An arginine in a loop near the C terminus marked one end of the binding site on acyl-CoA thioesterase YciA from Halomonadaceae. From there the site ran across a largely nonpolar strand to a helix and its neighbouring loops.

Target sequence: MNTATPSMPPTTTMRVETPAMTDIDDTPAPQGQLTLKLLASRQDTNLHGDIPGGWLVARMDEAAEVAAGREALGRTANVAIEAMDFLCPVRVGSMVNIFTRVSEIGHSSIKIDVEVWIRAPHERDPQELHKVTEARFVMVALDENGRIRGVRQEA

Starting minibinder, 89 residues: SNAEEIKRQLEKIFKKSMKVRDKEIPKLKTIDEADSRFAYILKLVEKGLKLLQKQPDSEDLKPLKRHIRIMLEVMEVFFKRYDELLKEQ

The predicted pose of the binder on its target:
């Protein structure tokens, strides 16, 4: 049993926000639930062998769609990205961890805060993560015909 | 080259997005027209993002940021108009 302690609906396994398994630590940590985890591989590179920012945003969009679809119980689509911040490039061999959190629910819209954290290639510490990107994705609920619907309306 | 074609297509999407923002959305008169134009806007978002996944200069974030900014502006104008149309019904 992880001694994380209290039963909470956060993204962690439980117990204490700062689990009793470690000293109190003010190191920044991911916010939200781990929604997508993938390796940035050579197949994801452009012609120069690099991972473009657009590749990363596409993976963030996929994660946001999962989170928003859960809220809307149906199809959603990304209509805007707000507050995008690129902190570090992603390199081939990085283990990409994408965290999502619902931040607002409007009539037809759902805002998803998305954070991307990576473990660098060849990093010895499997728990060493660095934040590389964050953004807010604005998703809109759609019906089966692709028309805008309310988040709480049936698809 | 593929790099130049990607740049050309991104520029085309940017110009189409500006036309949608400036000319097409203000002329919307019905919810049915708005729904149709919304579907077109979503295609612009998707196509732009697909092209940006293939961008040859991975450290040049200007095209990505421009696409994100113009889509935000388009959607702000669209939903303002959409809300007006809903109230007219």
């Amino acid at each position: 049993m992880n001694t994380a302690t209290p039963s909470m609906p956060p993204t962690t396994t439980m117990r204490v926000e700062t689990p009793a398994m470690t000293d109190i630590d003010d190191t920044p940590a991911p916010q939200g639930q781990l929604t997508l985890k993938l390796l940035a591989s050579r197949q994801d590179t452009n012609l120069h062998g690099d991972i473009p920012g657009g590749w990363l945003v596409a993976r963030m969009d996929e994660a946001a769609e999962v989170a928003a679809g859960r809220e809307a119980l149906g199809r959603t689509a990304n209509v805007a990205i707000e507050a995008m911040d690129f902190l570090c490039p992603v390199r081939v061999g990085s283990m990409v961890n994408i965290f999502t959190r619902v931040s607002e629910i409007g009539h037809s819209s759902i805002k998803i805060d998305v954070e991307v954290w990576i473990r660098a290639p060849h990093e010895r510490d499997p728990q060493e993560l660095h934040k590389v990107t964050e953004a807010r994705f604005v998703m809109v609920a759609l019906d089966e015909n692709g028309r805008i619907r309310g988040v709480r309306q049936e698809a | 080259s593929n790099a130049e074609e990607i740049k050309r297509q991104l520029e085309k999407i940017f110009k189409k997005s500006m036309k949608v923002r400036d000319k097409e959305i203000p002329k919307l008169k019905t919810i049915d027209e708005a729904d149709s134009r919304f579907a077109y806007i979503l295609k612009l978002v998707e196509k732009g993002l697909k092209l940006l996944q293939k961008q040859p200069d991975s450290e040049d974030l200007k095209p990505l940021k421009r696409h994100i900014r113009i889509m935000l502006e388009v959607m702000e104008v669209f939903f303002k108009r959409y809300d007006e149309l809903l109230k007219e019904q």

All structures and outcomes were computed rather than measured, with each substitution judged by its modelled interface. Each trial was made on the best design so far, called the incumbent, and compared with it.

## Trial 1: position 52

The first trial put tyrosine in place of Leu52, a residue of binder helix 2 that only grazed the target's Pro52, Gly54 and Trp55. Predicted affinity decreased sharply, and leucine stayed. The tyrosine lay against Gly54, and binder Leu72 gained contact with target Glu82, but binder Leu49 and Gln53 lost packing in the target's Val57 and Ala58 patch. The large ring may have wedged the helices apart.

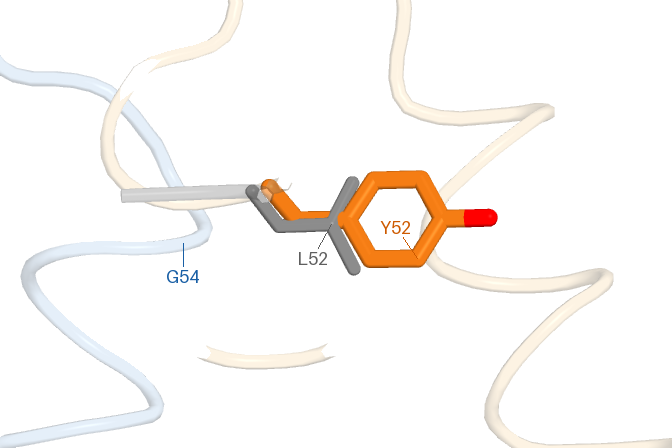
Tyrosine (orange) in place of Leu52 (gray), with target Gly54 in blue. Throughout, dashed lines are the polar contacts of just the one model drawn; the discussion ignores those that don't recur across predictions.

## Trial 2: position 35

Valine went in place of Asp35, which rested on target Arg147 from helix 2. The variant ranked far worse and was dropped. The valine could not be placed reliably, so contacts offered no explanation, though a nonpolar, branched side chain plausibly made a poor neighbour for arginine.

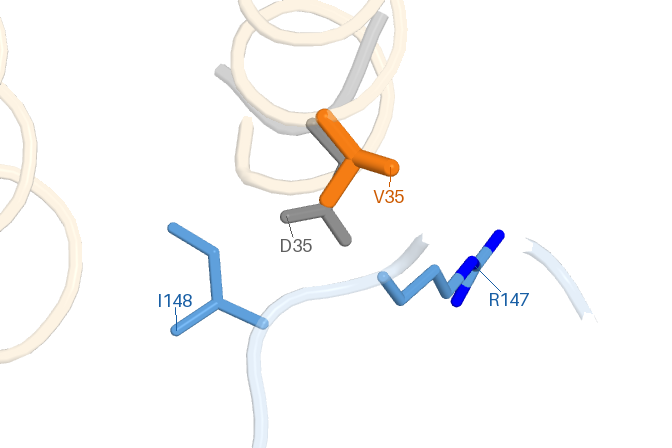
Valine in place of Asp35, with target Arg147 and Ile148.

## Trial 3: position 75

In helix 3, isoleucine was tried in place of Met75, which leaned on target Val79. Computed binding went down, so methionine was kept. Isoleucine still reached Val79, while binder Leu49 lost target Ala58. The stiffer, branched side chain may have altered how the binder sat.

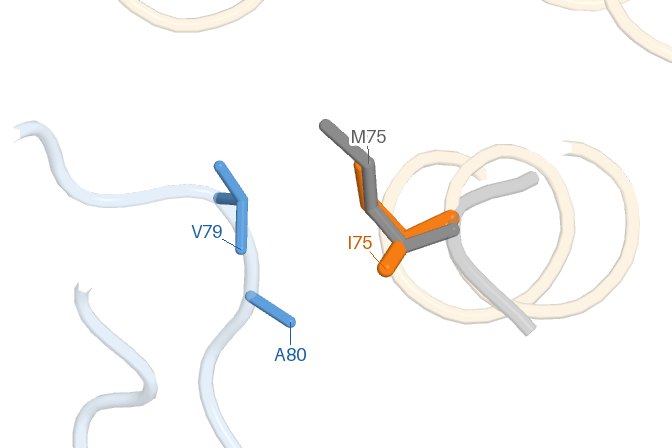
Isoleucine in place of Met75, with target Val79 and Ala80.

## Trial 4: position 61

This trial put tryptophan in place of Leu61, a helix 3 residue in contact with target Phe86. The substitution was predicted to diminish binding and was not retained. Tryptophan also met Phe86 and gained no new partner, leaving the decline unexplained by contacts.

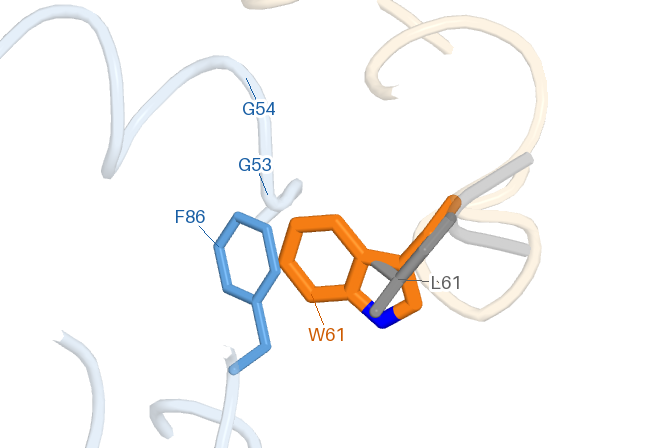
Tryptophan in place of Leu61, with target Gly53, Gly54 and Phe86.

## Trial 5: position 65

Glycine went in place of Lys65, which brushed target Phe86 from helix 3. Predicted affinity decreased steeply, and the incumbent stood. Glycine made no consistent target contact, and binder Leu49 lost target Ala58. Since the lysine had touched so little, the likelier cause was glycine's tendency to loosen a helix.

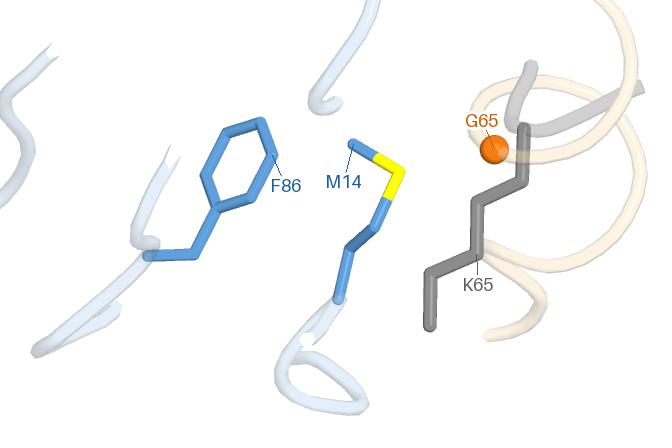
Glycine in place of Lys65, with target Met14 and Phe86.

## Trial 6: position 61

Tyrosine was tried in place of Leu61, the helix 3 partner of target Phe86. This design ranked better and became the incumbent. Tyrosine touched both Phe86 and target Gly53, although the binder's loop gave up backbone hydrogen bonds to target Asn46 and His48 and a contact with target Pro52. A single aromatic ring perhaps fitted this surface better than either leucine or the bulkier tryptophan.

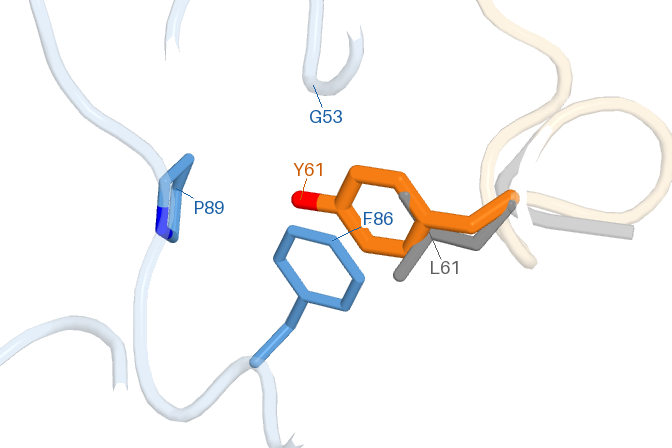
Tyrosine in place of Leu61, with target Gly53, Phe86 and Pro89.

## Trial 7: position 57

In the loop between helices 2 and 3, leucine went in place of Asp57, which lay against target Pro52. Computed binding went down markedly, and aspartate stayed. The leucine's modelled position was too uncertain to interpret. Aspartate often supports turns and helix starts, so the loop may have lost its shape.

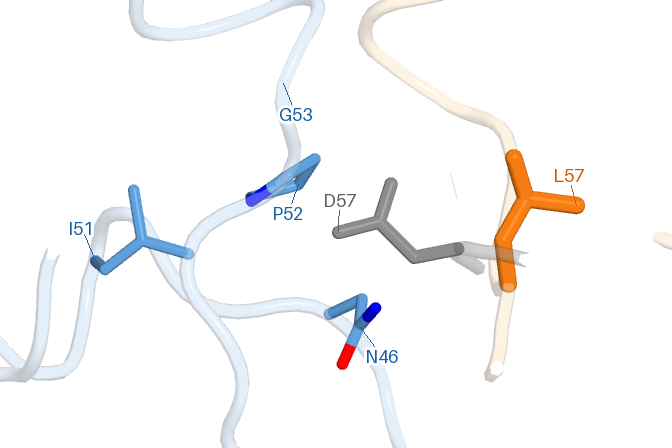
Leucine in place of Asp57, with target Asn46, Ile51, Pro52 and Gly53.

## Trial 8: position 35

Asparagine was put in place of Asp35, which in this incumbent both touched target Arg147 and formed a salt bridge with it. The substitution was predicted to boost binding and was carried forward. Asparagine remained against Arg147 and hydrogen-bonded to the backbone of target Ile148. That bond apparently outweighed the lost charge pairing, and valine's side chain could have supplied neither.

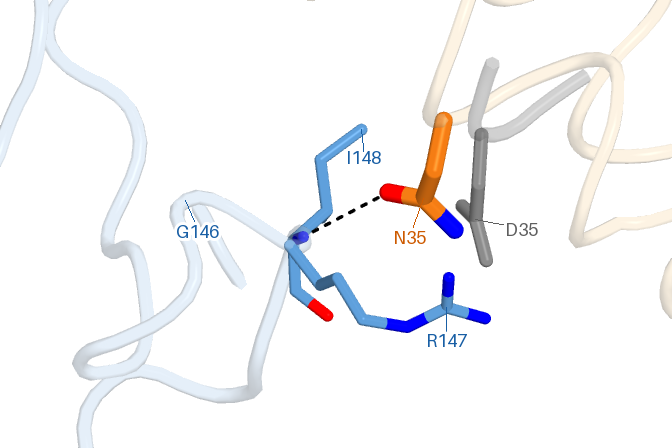
Asparagine in place of Asp35, with target Gly146, Arg147 and Ile148.

## Trial 9: position 82

Late in helix 3, leucine went in place of Tyr82, which packed against target Ile148. This was predicted to destabilize the complex greatly, so tyrosine was kept. Leucine hardly reached Ile148, and binder Asn35 lost its hydrogen bond to that residue. The longer aromatic side chain probably helped hold the target loop where Asn35 could engage it.

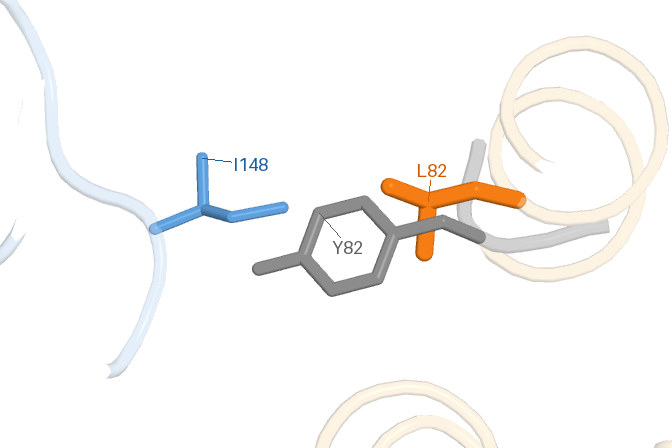
Leucine in place of Tyr82, with target Ile148.

## Trial 10: position 72

Asparagine was tried in place of Leu72, a helix 3 residue with only a glancing contact to target Ala80. Predicted affinity increased, making this the incumbent. Asparagine settled on Ala80 and hydrogen-bonded to the backbone of target Ile81. Binder Phe38 also gained contact with target Leu142, and binder Met71 with Ile81. The amide likely satisfied an exposed backbone group on the strand, which leucine could not do.

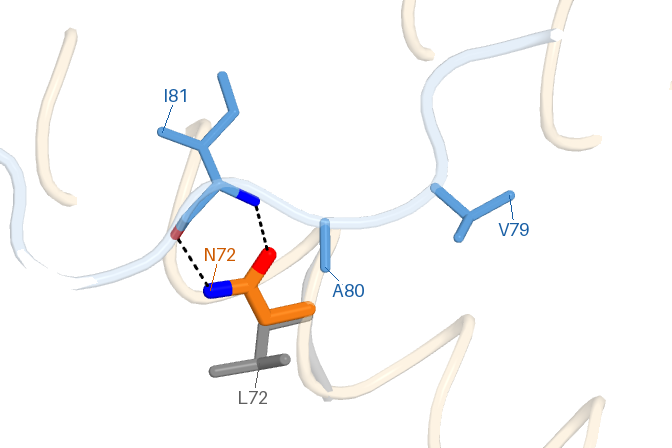
Asparagine in place of Leu72, with target Val79, Ala80 and Ile81.

## Trial 11: position 35

Glutamate went in place of Asn35, which touched target Arg147 and bonded to the backbone of target Ile148. Computed binding was essentially unchanged, and asparagine stayed. Glutamate preserved both interactions and added packing against Ile148. Reaching that backbone seemed to matter more than carrying a charge.

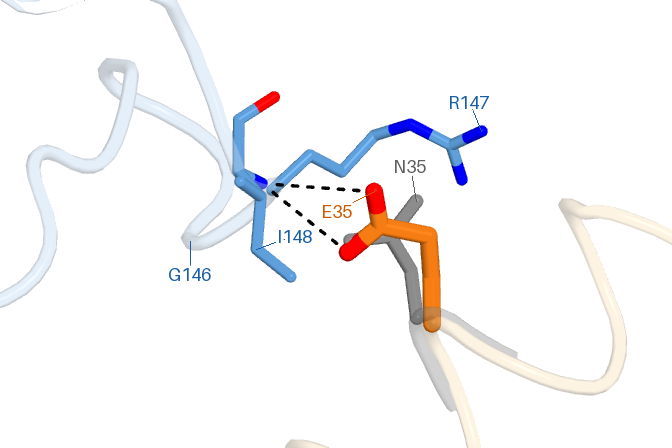
Glutamate in place of Asn35, with target Gly146, Arg147 and Ile148.

## Trial 12: position 49

In helix 2, lysine was put in place of Leu49, which covered target Gly54, Val57 and Ala58. The variant ranked about level with the incumbent and was not adopted. Lysine kept only Ala58 of those partners but formed a salt bridge with target Asp61, while binder Gln53 lost Gly54. The charge pair may have offset the reduced packing.

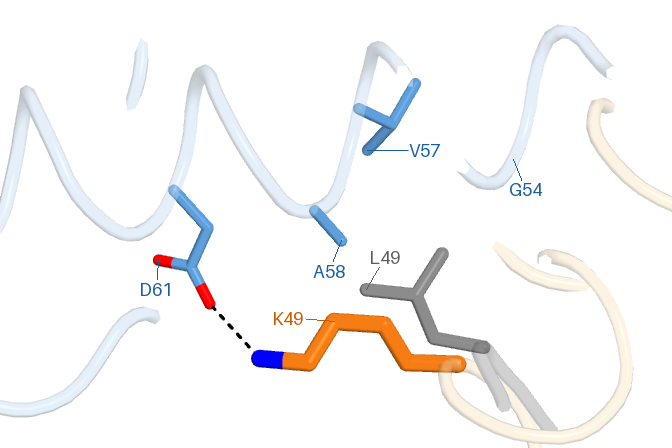
Lysine in place of Leu49, with target Gly54, Val57, Ala58 and Asp61.

## Trial 13: position 52

Histidine was tried in place of Leu52, still at the fringe of target Pro52, Gly54 and Trp55. Predicted affinity held about steady, and leucine remained. Histidine skimmed the same residues, and binder Tyr61 regained target Gly53. Binder Asn2 lost target Leu47, and binder Lys54 lost hydrogen bonds to the backbone of target Gln43 and Thr45. The smaller ring perhaps fitted where tyrosine had not, though the two were tested on different incumbents.

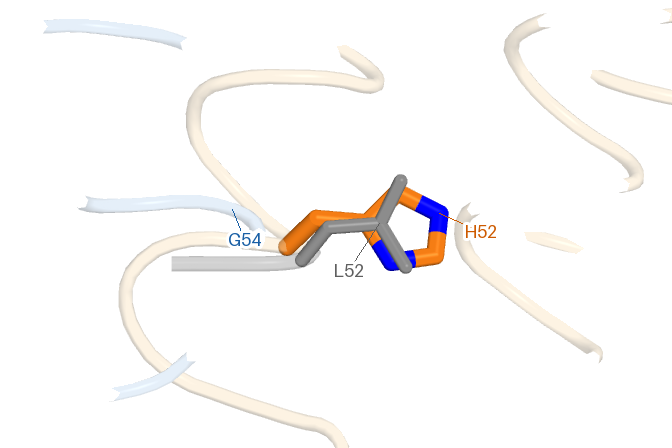
Histidine in place of Leu52, with target Gly54.

## Trial 14: position 64

Proline went in place of Leu64, which sat among target Gly53, Gly54, Val57 and Phe86. It was predicted to diminish binding severely and was discarded. Proline held no lasting target contact. Binder residues 61 to 63 found new contacts, while binder Asn2, Phe38 and Leu49 lost others. The substitution probably both removed a nonpolar anchor and distorted helix 3.

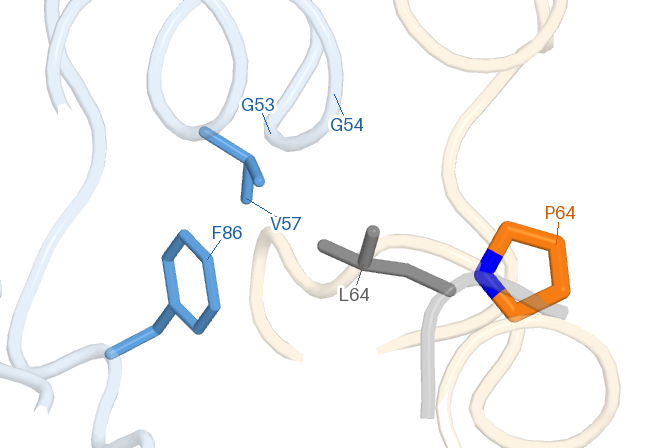
Proline in place of Leu64, with target Gly53, Gly54, Val57 and Phe86.

## Trial 15: position 55

Tyrosine was put in place of Gln55, a loop residue whose backbone hydrogen-bonded to target Asn46. Computed binding stayed about the same, and glutamine was kept. The bond persisted, although binder Ser58 lost contact with target Pro52. An interaction made through the backbone presumably depended little on the side chain.

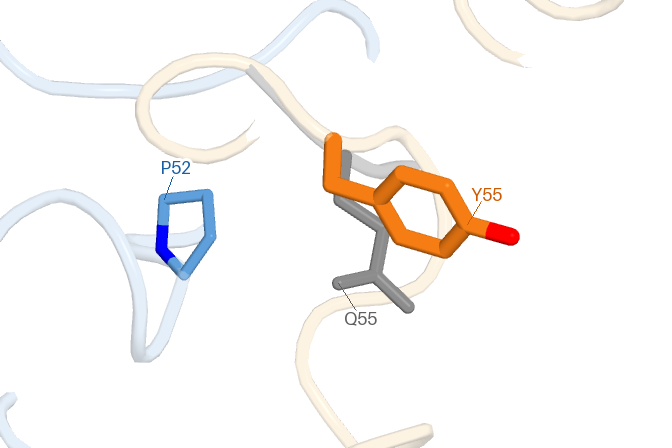
Tyrosine in place of Gln55, with target Pro52.

## The resulting design

The best design came from trial 10, with asparagine in place of Asp35, tyrosine in place of Leu61 and asparagine in place of Leu72. It ranked far better than the start, and its interface was predicted with confidence.

Final sequence: SNAEEIKRQLEKIFKKSMKVRDKEIPKLKTIDEANSRFAYILKLVEKGLKLLQKQPDSEDYKPLKRHIRIMNEVMEVFFKRYDELLKEQ

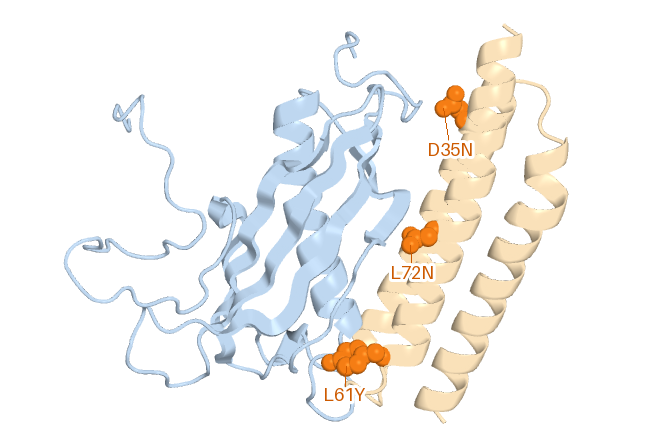
The whole final complex, with the target pale blue, the binder pale orange and the side chains that differ from the start as orange spheres.

## What the predictions favored

The predictions favored a nonpolar face on binder helices 2 and 3. Leu64 sat between the target helix and Phe86, Met75 on target Val79, and the rings of Phe38, Phe78, Phe79 and Tyr82 around target Ile148, although the phenylalanines were never varied. At binder position 61, tyrosine was preferred to leucine or tryptophan.

Polar side chains were favored where they reached target backbone: asparagine or glutamate at binder position 35 for Ile148, and asparagine at 72 for Ile81. Lysine at 49, histidine at 52 and tyrosine at 55 were tolerated without gain.

The predictions argued against proline at 64 or glycine at 65 within helix 3, nonpolar replacements for the polar residues at 35 and 57, a ring as large as tyrosine at 52, branched isoleucine at 75, and shortening Tyr82 to leucine.